Mutating a minibinder against mercuric reductase

The target was mercuric reductase from Actinomycetes, possibly a single domain of it: MAKSKPRALRLQVQGMSCIGCEQRIGTALRRLDGVVEASADHLTGEVRVRFDPTGTDRGALVERIVLAGYTVEADNATDTNIDTDNDSVPVERGDR

The starting binder had 82 residues: SRRRIARLIEEHENYAIRFLRRNGLDAEEDAREYFEDARRFIERNADRISEAEVRMMLEWHVKDAYIDALLRARRRRRRRAQ

Predicted structure:
């Protein structure tokens, strides 16, 4: 009965030009197994994903975005973001 | 305008389903989910989205349904090989 905490991932994506791209990316990511939440912002290029690490991983998330024709900026910030999630991610309790 | 948008959605969804079937992909559910999400989005954003943008989104979703169907087929092959 282990409950895994969803992990947060922020990706910088190039090629989002309109609000329709936000819907497109969000829908595609939410259809992947293990994705809890997904949103995209075409003005900043930021894609945010919360996911169950036992069900999917960064590589699968990036692959899906690339298959749709977008470019994801490569960096090691994902490892740093994971290391800093405790400090920078809002506490799940109290969101109501 | 709502009738016109509804026809566009229906036409693209039907095309997507036929295209997937011709390619041997049983992915009607994938297509229907994409086009239902598109319908809701277009309705919520009707005052901010042009017909040209609607057509572009619908064309994207034909491709998106195809991508998802291919990925699902690939996952099935990997599970059987294990």
């Amino acid at each position: 009965m282990a409950k895994s905490k969803p992990r947060a991932l922020r990706l910088q994506v190039q090629g989002m030009s309109c609000i329709g791209c936000e819907q497109r990316i969000g829908t595609a990511l939410r259809r992947l197994d293990g994705v809890v939440e997904a949103s995209a912002d075409h003005l900043t290029g930021e894609v945010r994903v919360r996911f169950d690490p036992t069900g999917t991983d960064r590589g699968a998330l990036v692959e899906r975005i690339v298959l749709a024709g977008y470019t994801v900026e490569a960096d090691n910030a994902t490892d740093t973001n994971i290391d800093t999630d405790n400090d920078s991610v809002p506490v799940e309790r109290g969101d109501r | 305008s709502r009738r016109r948008i509804a026809r566009l959605i229906e036409e693209h969804e039907n095309y997507a389903i036929r295209f997937l079937r011709r390619n041997g992909l049983d992915a009607e559910e994938d297509a229907r989910e994409y086009f239902e999400d598109a319908r809701r989005f277009i309705e919520r954003n009707a005052d901010r989205i042009s017909e040209a943008e609607v057509r572009m989104m619908l064309e994207w979703h034909v491709k998106d349904a195809y991508i998802d169907a291919l990925l699902r087929a690939r996952r099935r092959r990997r599970r059987r090989a294990q």

The site was mostly helical. The target's Arg24, Arg31 and Arg64 gave it positive charge, Gln23 and Thr27 offered hydrogen bonds, and Ile19 and Leu67 provided hydrophobic surface. The binder met it with its second and third helices.

All structures and outcomes here were computed predictions, with nothing measured experimentally. Each round mutated the best design so far, called the baseline.

1. The first round combined Y34F and I67N. The binder's Tyr34, in helix 2, lay against the target's Thr27, Ala28 and Arg31 and hydrogen-bonded to Arg64, while Ile67, in helix 3, touched the target's Arg64 and Leu67. The pair was predicted to weaken affinity greatly and was dropped. Phe34 lost the target's Ala28, and both new residues lost Arg64, as did two salt bridges. Disruption around that arginine was a likely cause, though either mutation could have been responsible.

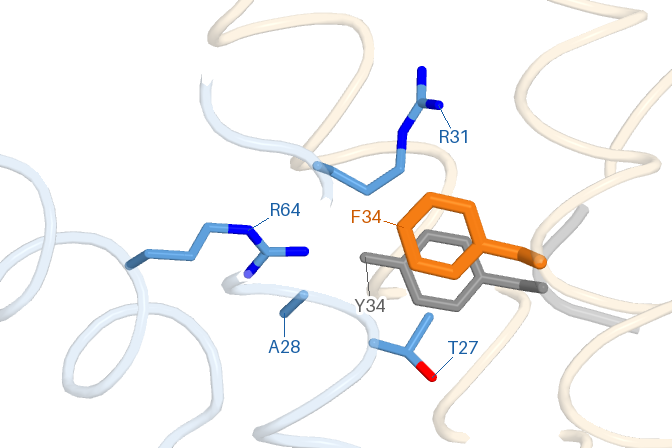
Y34F, with the old side chain gray, the new one orange, and the target's Thr27, Ala28, Arg31 and Arg64 blue. The close-ups each come from a single predicted structure, whose polar contacts are dashed; the text counts only contacts that most of the models share.

2. Y34S and F41L replaced two aromatic residues in helix 2: the same tyrosine, and Phe41, which covered the target's Ile19 and Gln23. In the prediction, this set fell far below the baseline. Ser34 only grazed the target's Arg31, and Leu41 kept Gln23 but lost Ile19. The smaller side chains probably left too much surface uncovered.

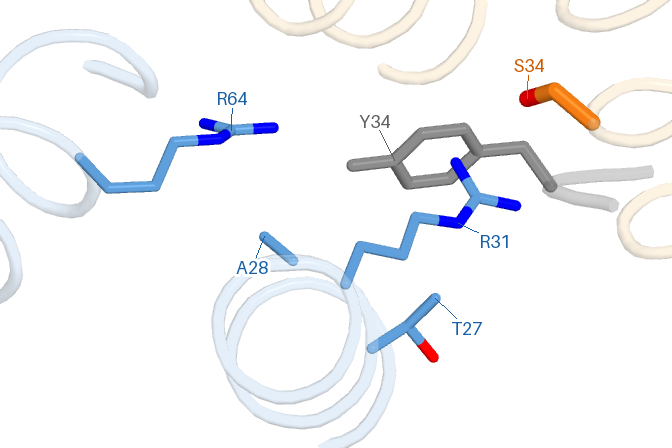
Y34S beside the target's Thr27, Ala28, Arg31 and Arg64.

3. F41V changed the ring over the target's Ile19 and Gln23, while R74I replaced a helix 3 arginine paired with the target's Glu63. The model suggested lower affinity than before, so the baseline stayed. Val41 reached only Gln23, and Ile74 made no lasting contact. The lost hydrophobic contact, the lost salt bridge or both could explain the decline.

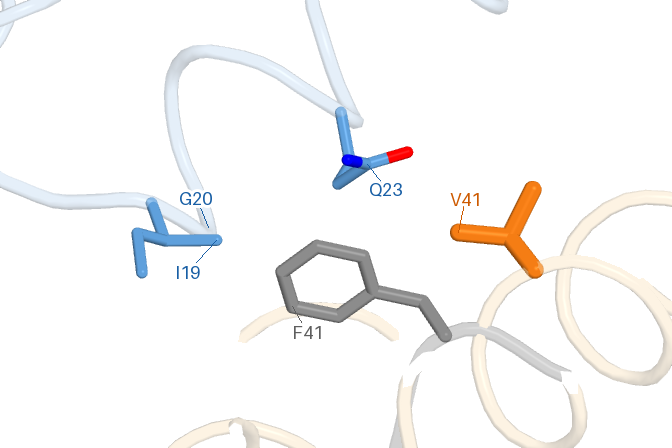
F41V with the target's Ile19, Gly20 and Gln23.

4. D37N, W60V and D64Y came together. In helix 2, Asp37 hydrogen-bonded to the target's Thr27. In helix 3, Trp60 covered the target's Gly20, Cys21 and Arg24, and Asp64 formed salt bridges with its Arg24 and Arg64. The variant was predicted to bind far more loosely and was discarded. It could not be placed reliably on the target, so its contacts were unknown, but removing both a broad ring and a doubly paired charge was plausibly costly.

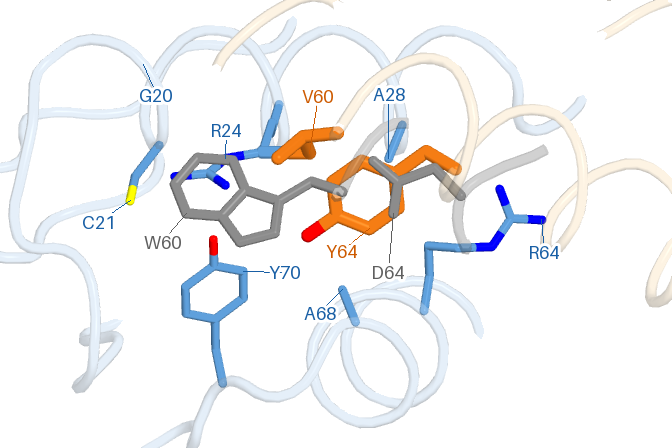
D64Y and W60V near the target's Gly20, Cys21, Arg24 and Arg64.

5. Next came Y34W, D37S and R78A. The binder's Tyr34 and Asp37 both contacted the target's Thr27, whereas Arg78, in helix 3, had no stable partner. The mutations improved predicted affinity, and all three entered the baseline. Trp34 gave up the hydrogen bond to the target's Arg64 but spread across Arg24, Thr27, Ala28 and Arg31. Ser37 hydrogen-bonded to the target's Gln23, and Ala78 stayed out of contact. A larger ring beside a smaller neighbor may have fitted better, although no single mutation could be credited.

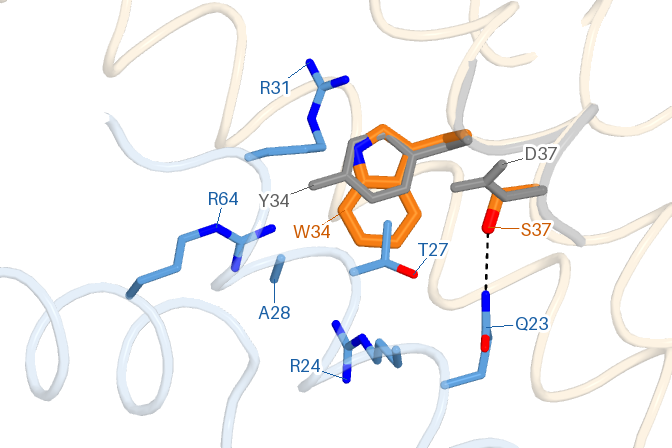
Y34W and D37S, with the old binder laid onto the new pose, among the target's Gln23, Arg24, Thr27, Ala28 and Arg31.

6. F41N altered the residue covering the target's Ile19 and Gln23, and K63S a helix 3 lysine that brushed the target's Arg24. The set was computed to underperform the baseline by a wide margin. Asn41 scarcely reached Gln23, Ser63 still brushed Arg24, and two salt bridges to the target's Arg31 disappeared. A small polar amide was probably a poor substitute for a ring against isoleucine.

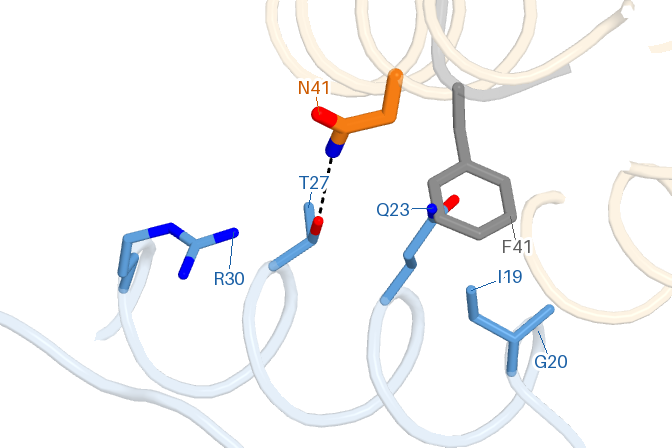
F41N facing the target's Ile19, Gly20 and Gln23.

7. This round tried S37D, K63R and D68N. The binder's Ser37 bonded to the target's Gln23, Lys63 skimmed its Arg24, and Asp68, in helix 3, paired with its Arg31 and Arg64. Modelled affinity ended up lower, and none was kept. Asp37 gained a salt bridge to the target's Arg31, but Asn68 made only hydrogen bonds, to Arg64 and the Ala28 backbone. Arg63 put positive charge near the target's Arg24. That repulsion and the lost bridges may have outweighed the gains.

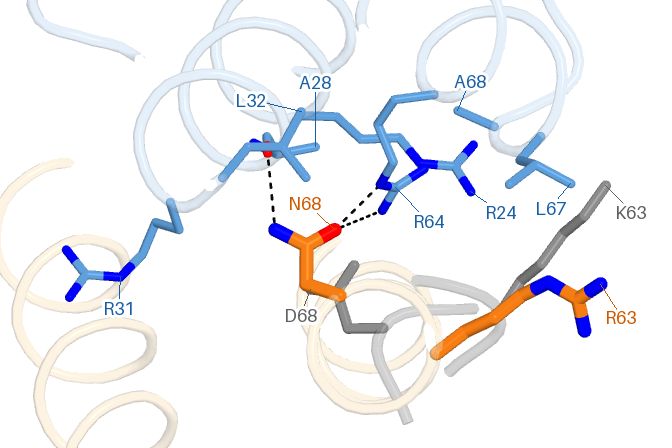
D68N and K63R with the target's Arg24, Ala28, Arg31 and Arg64.

8. I67L and L70I exchanged isomers in helix 3, where Ile67 rested on the target's Arg64 and Leu67, and Leu70 had no regular contact. The resulting sequence was expected to bind much more loosely and was set aside. The binder's new Leu67 kept the same partners and Ile70 had none, yet its Trp34 and His61 lost the target's Arg24, and its Asp64 lost the bridge to Arg64. Altered branching may have shifted how the helix sat.

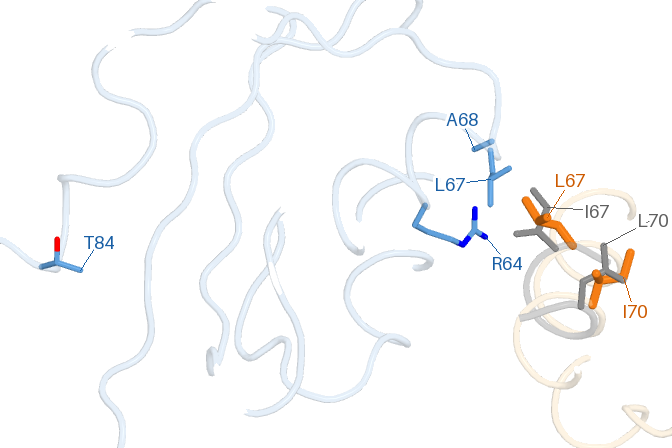
I67L and L70I near the target's Arg64, Leu67 and Ala68.

9. E53Y and I67Q also fell in helix 3. Glu53 had marginal contact with the target's Cys18, while Ile67 met its Arg64 and Leu67. The pair sharply weakened predicted affinity, leaving the baseline unchanged. No dependable pose emerged to explain why, though a third setback involving the binder's Ile67 suggested that both its shape and its hydrophobicity mattered.

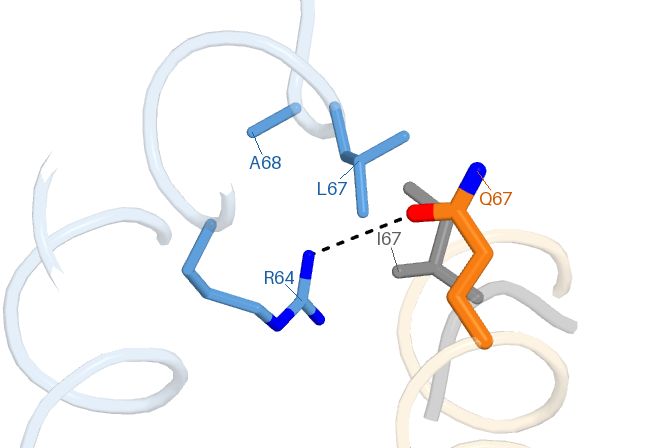
I67Q beside the target's Arg64, Leu67 and Ala68.

10. Y15A, in helix 1, and I49L, in the loop before helix 3, changed residues with no consistent target contact. The set outperformed the baseline in the prediction and replaced it. Ala15 remained out of contact, but the binder's Leu49 and Asn45 now touched the target's Ile19. Better burial of that hydrophobic residue was a likely reason, although Y15A could have helped indirectly.

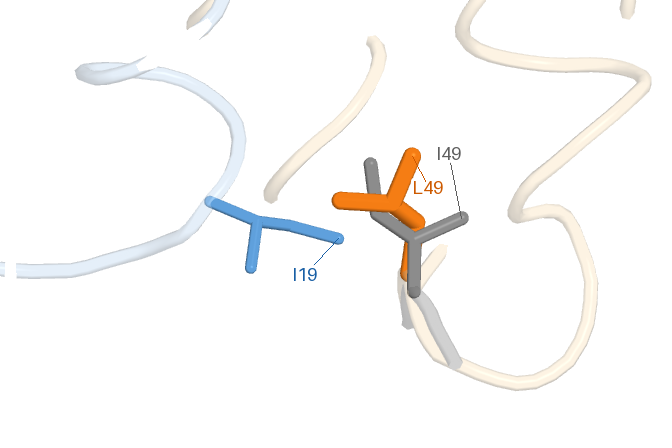
I49L and the target's Ile19.

11. D64G and R75H replaced the helix 3 aspartate bridging the target's Arg24 and Arg64, and an arginine just reaching its Asp33. The model put affinity far lower than before, and both were dropped. The binding pose was uncertain. Glycine could make neither salt bridge and tends to destabilize helices, so either effect might have contributed.

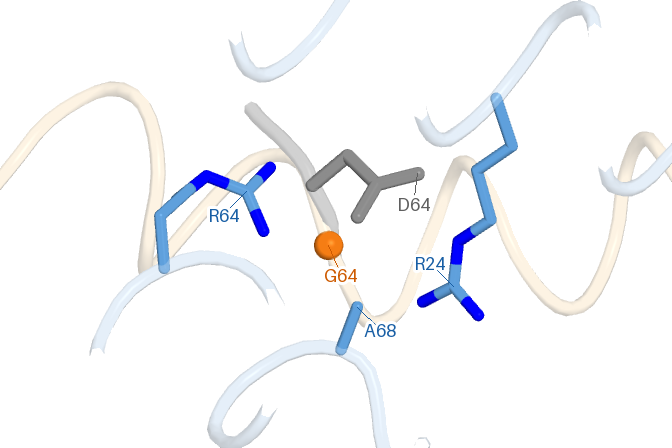
D64G, laid onto the earlier design's pose, with the target's Arg24, Arg64 and Ala68.

12. W34H changed the ring spanning the target's Arg24, Thr27, Ala28 and Arg31, and L49Y the loop residue on its Ile19. This sequence was predicted to bind much less tightly and was not retained. His34 made only glancing contact with the target's Thr27, and the binder's Tyr49 and Asn45 no longer held Ile19. Uncovering two patches at once probably explained the loss.

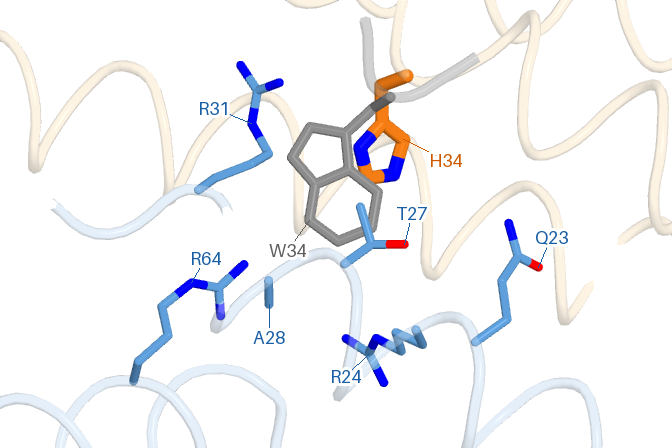
W34H among the target's Arg24, Thr27, Ala28 and Arg31.

13. N23H, in helix 1, and E59S, in helix 3, involved residues without stable partners on the target. Together they improved predicted affinity and were carried forward. Neither new side chain engaged the target, though the binder's Met57 gained contact with the target's Gln23. The contacts did not clearly explain the improvement.

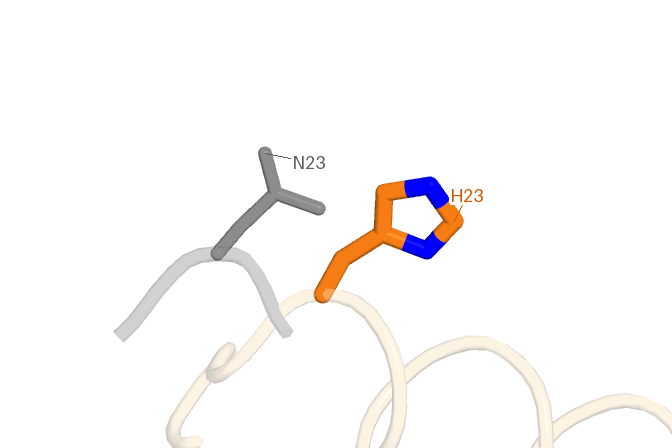
N23H, with no target residue close enough to be drawn.

14. N14D changed a helix 1 residue outside the interface, and W34Y restored tyrosine where tryptophan covered the target's Arg24, Thr27, Ala28 and Arg31. The set roughly matched the baseline in the model, so the baseline stood. Tyr34 traded contact with the target's Arg24 for the hydrogen bond to Arg64. The two rings seemed comparably suitable here, a caution against crediting round 5 to tryptophan alone.

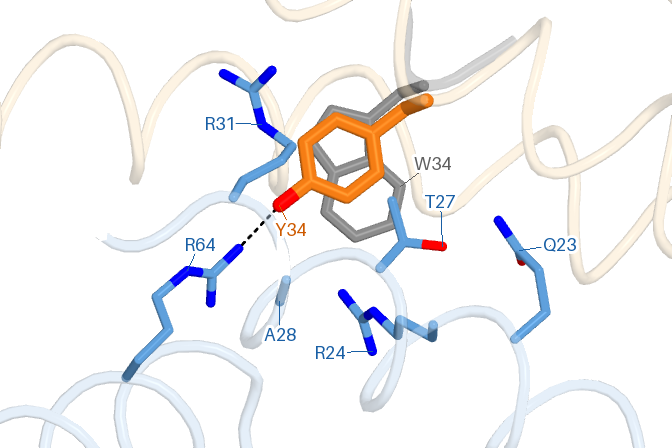
W34Y with the target's Arg24, Thr27, Ala28, Arg31 and Arg64.

15. S37N and R74A followed. By then the binder's Ser37 hydrogen-bonded to the target's Gln23 and Thr27, and Arg74 still paired with its Glu63. The model suggested reduced affinity, and neither was adopted. Asn37 touched Thr27 without either hydrogen bond, Ala74 had no lasting contact, and the binder's Asp64 lost its bridge to the target's Arg64. These missing polar interactions were the likely cost.

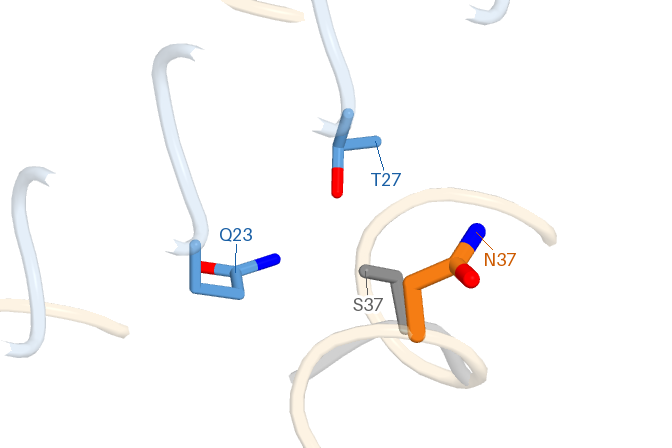
S37N beside the target's Gln23 and Thr27.

16. A38L and F41L placed two leucines in helix 2, where Ala38 grazed the target's Gln23 and Phe41 covered both that residue and Ile19. The variant was computed to bind far more loosely and was discarded. Leu38 added no real contact, and Leu41 again missed the target's Ile19. Every replacement of Phe41 had lost that contact, suggesting that the ring's reach mattered, though none was tested alone.

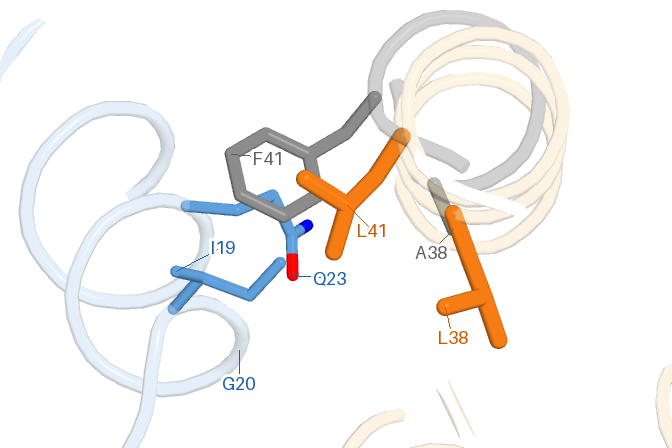
F41L and A38L near the target's Ile19, Gly20 and Gln23.

17. E33L, in helix 2, joined D64T and R74L. The binder's Glu33 paired with the target's Arg31, Asp64 with its Arg24 and Arg64, and Arg74 with its Glu63. The trio greatly weakened predicted affinity and was dropped. The model found no trustworthy pose, plausibly because three complementary charges had gone at once.

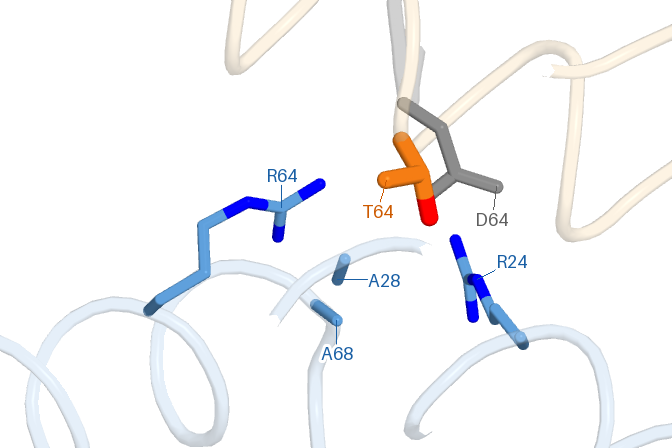
D64T, laid onto the earlier design's pose, with the target's Arg24, Ala28, Arg64 and Ala68.

18. D47S changed a loop residue with no regular target contact, and K63P the lysine lightly touching the target's Arg24 and Leu67. The set's predicted standing was far below the baseline, which remained. No reliable contacts could be read. Proline lacks a backbone amide hydrogen and may have distorted helix 3 next to the binder's Asp64.

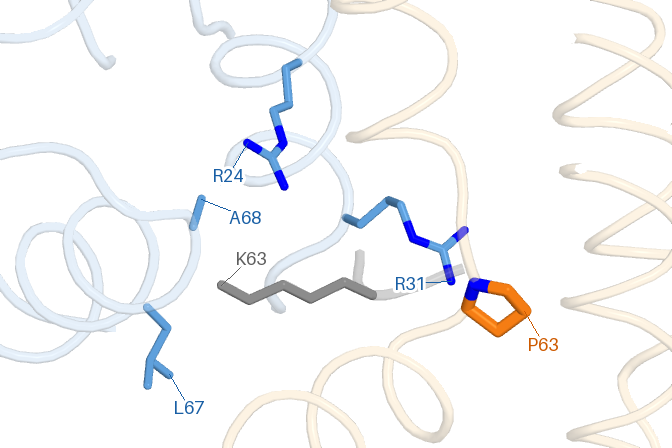
K63P, laid onto the earlier design's pose, near the target's Arg24, Arg31, Leu67 and Ala68.

The best design was the baseline from round 13, predicted to be far better than the start. It carried Y15A, N23H, Y34W, D37S, I49L, E59S and R78A: SRRRIARLIEEHENAAIRFLRRHGLDAEEDAREWFESARRFIERNADRLSEAEVRMMLSWHVKDAYIDALLRARRRRARRAQ

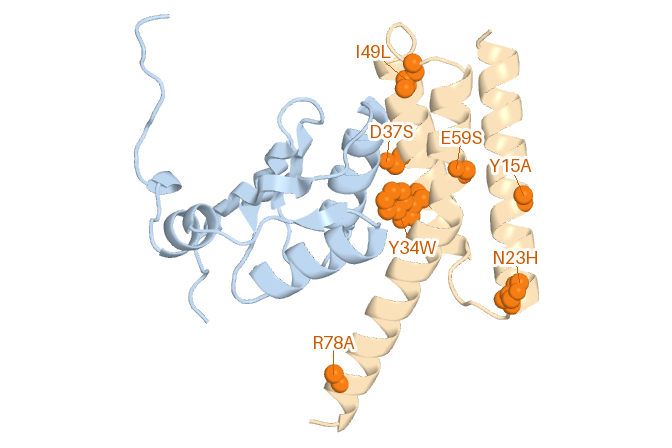
The final complex, with the target pale blue, the binder pale orange and the side chains that differ from the start as orange spheres.

Because mutations always came in groups, the preferences at single positions were inferences. The predictions favored a binder with acids facing the target's arginines: Asp30 and Glu33 at Arg31, Asp64 at Arg24 and Arg64, and Asp68 at Arg31 and Arg64. The binder's Arg74 supplied the opposite charge for the target's Glu63, and its small Ser37 offered hydrogen bonds to the target's Gln23 and Thr27.

For packing, the predictions favored tryptophan or tyrosine at binder position 34, Phe41 and Leu49 around the target's Ile19, Trp60 over its Gly20 and Cys21, and Ile67 against its Arg64 and Leu67. They disfavored designs that shrank the binder's interface rings, neutralized its paired charges, replaced its Ile67 even with leucine, or put proline into helix 3.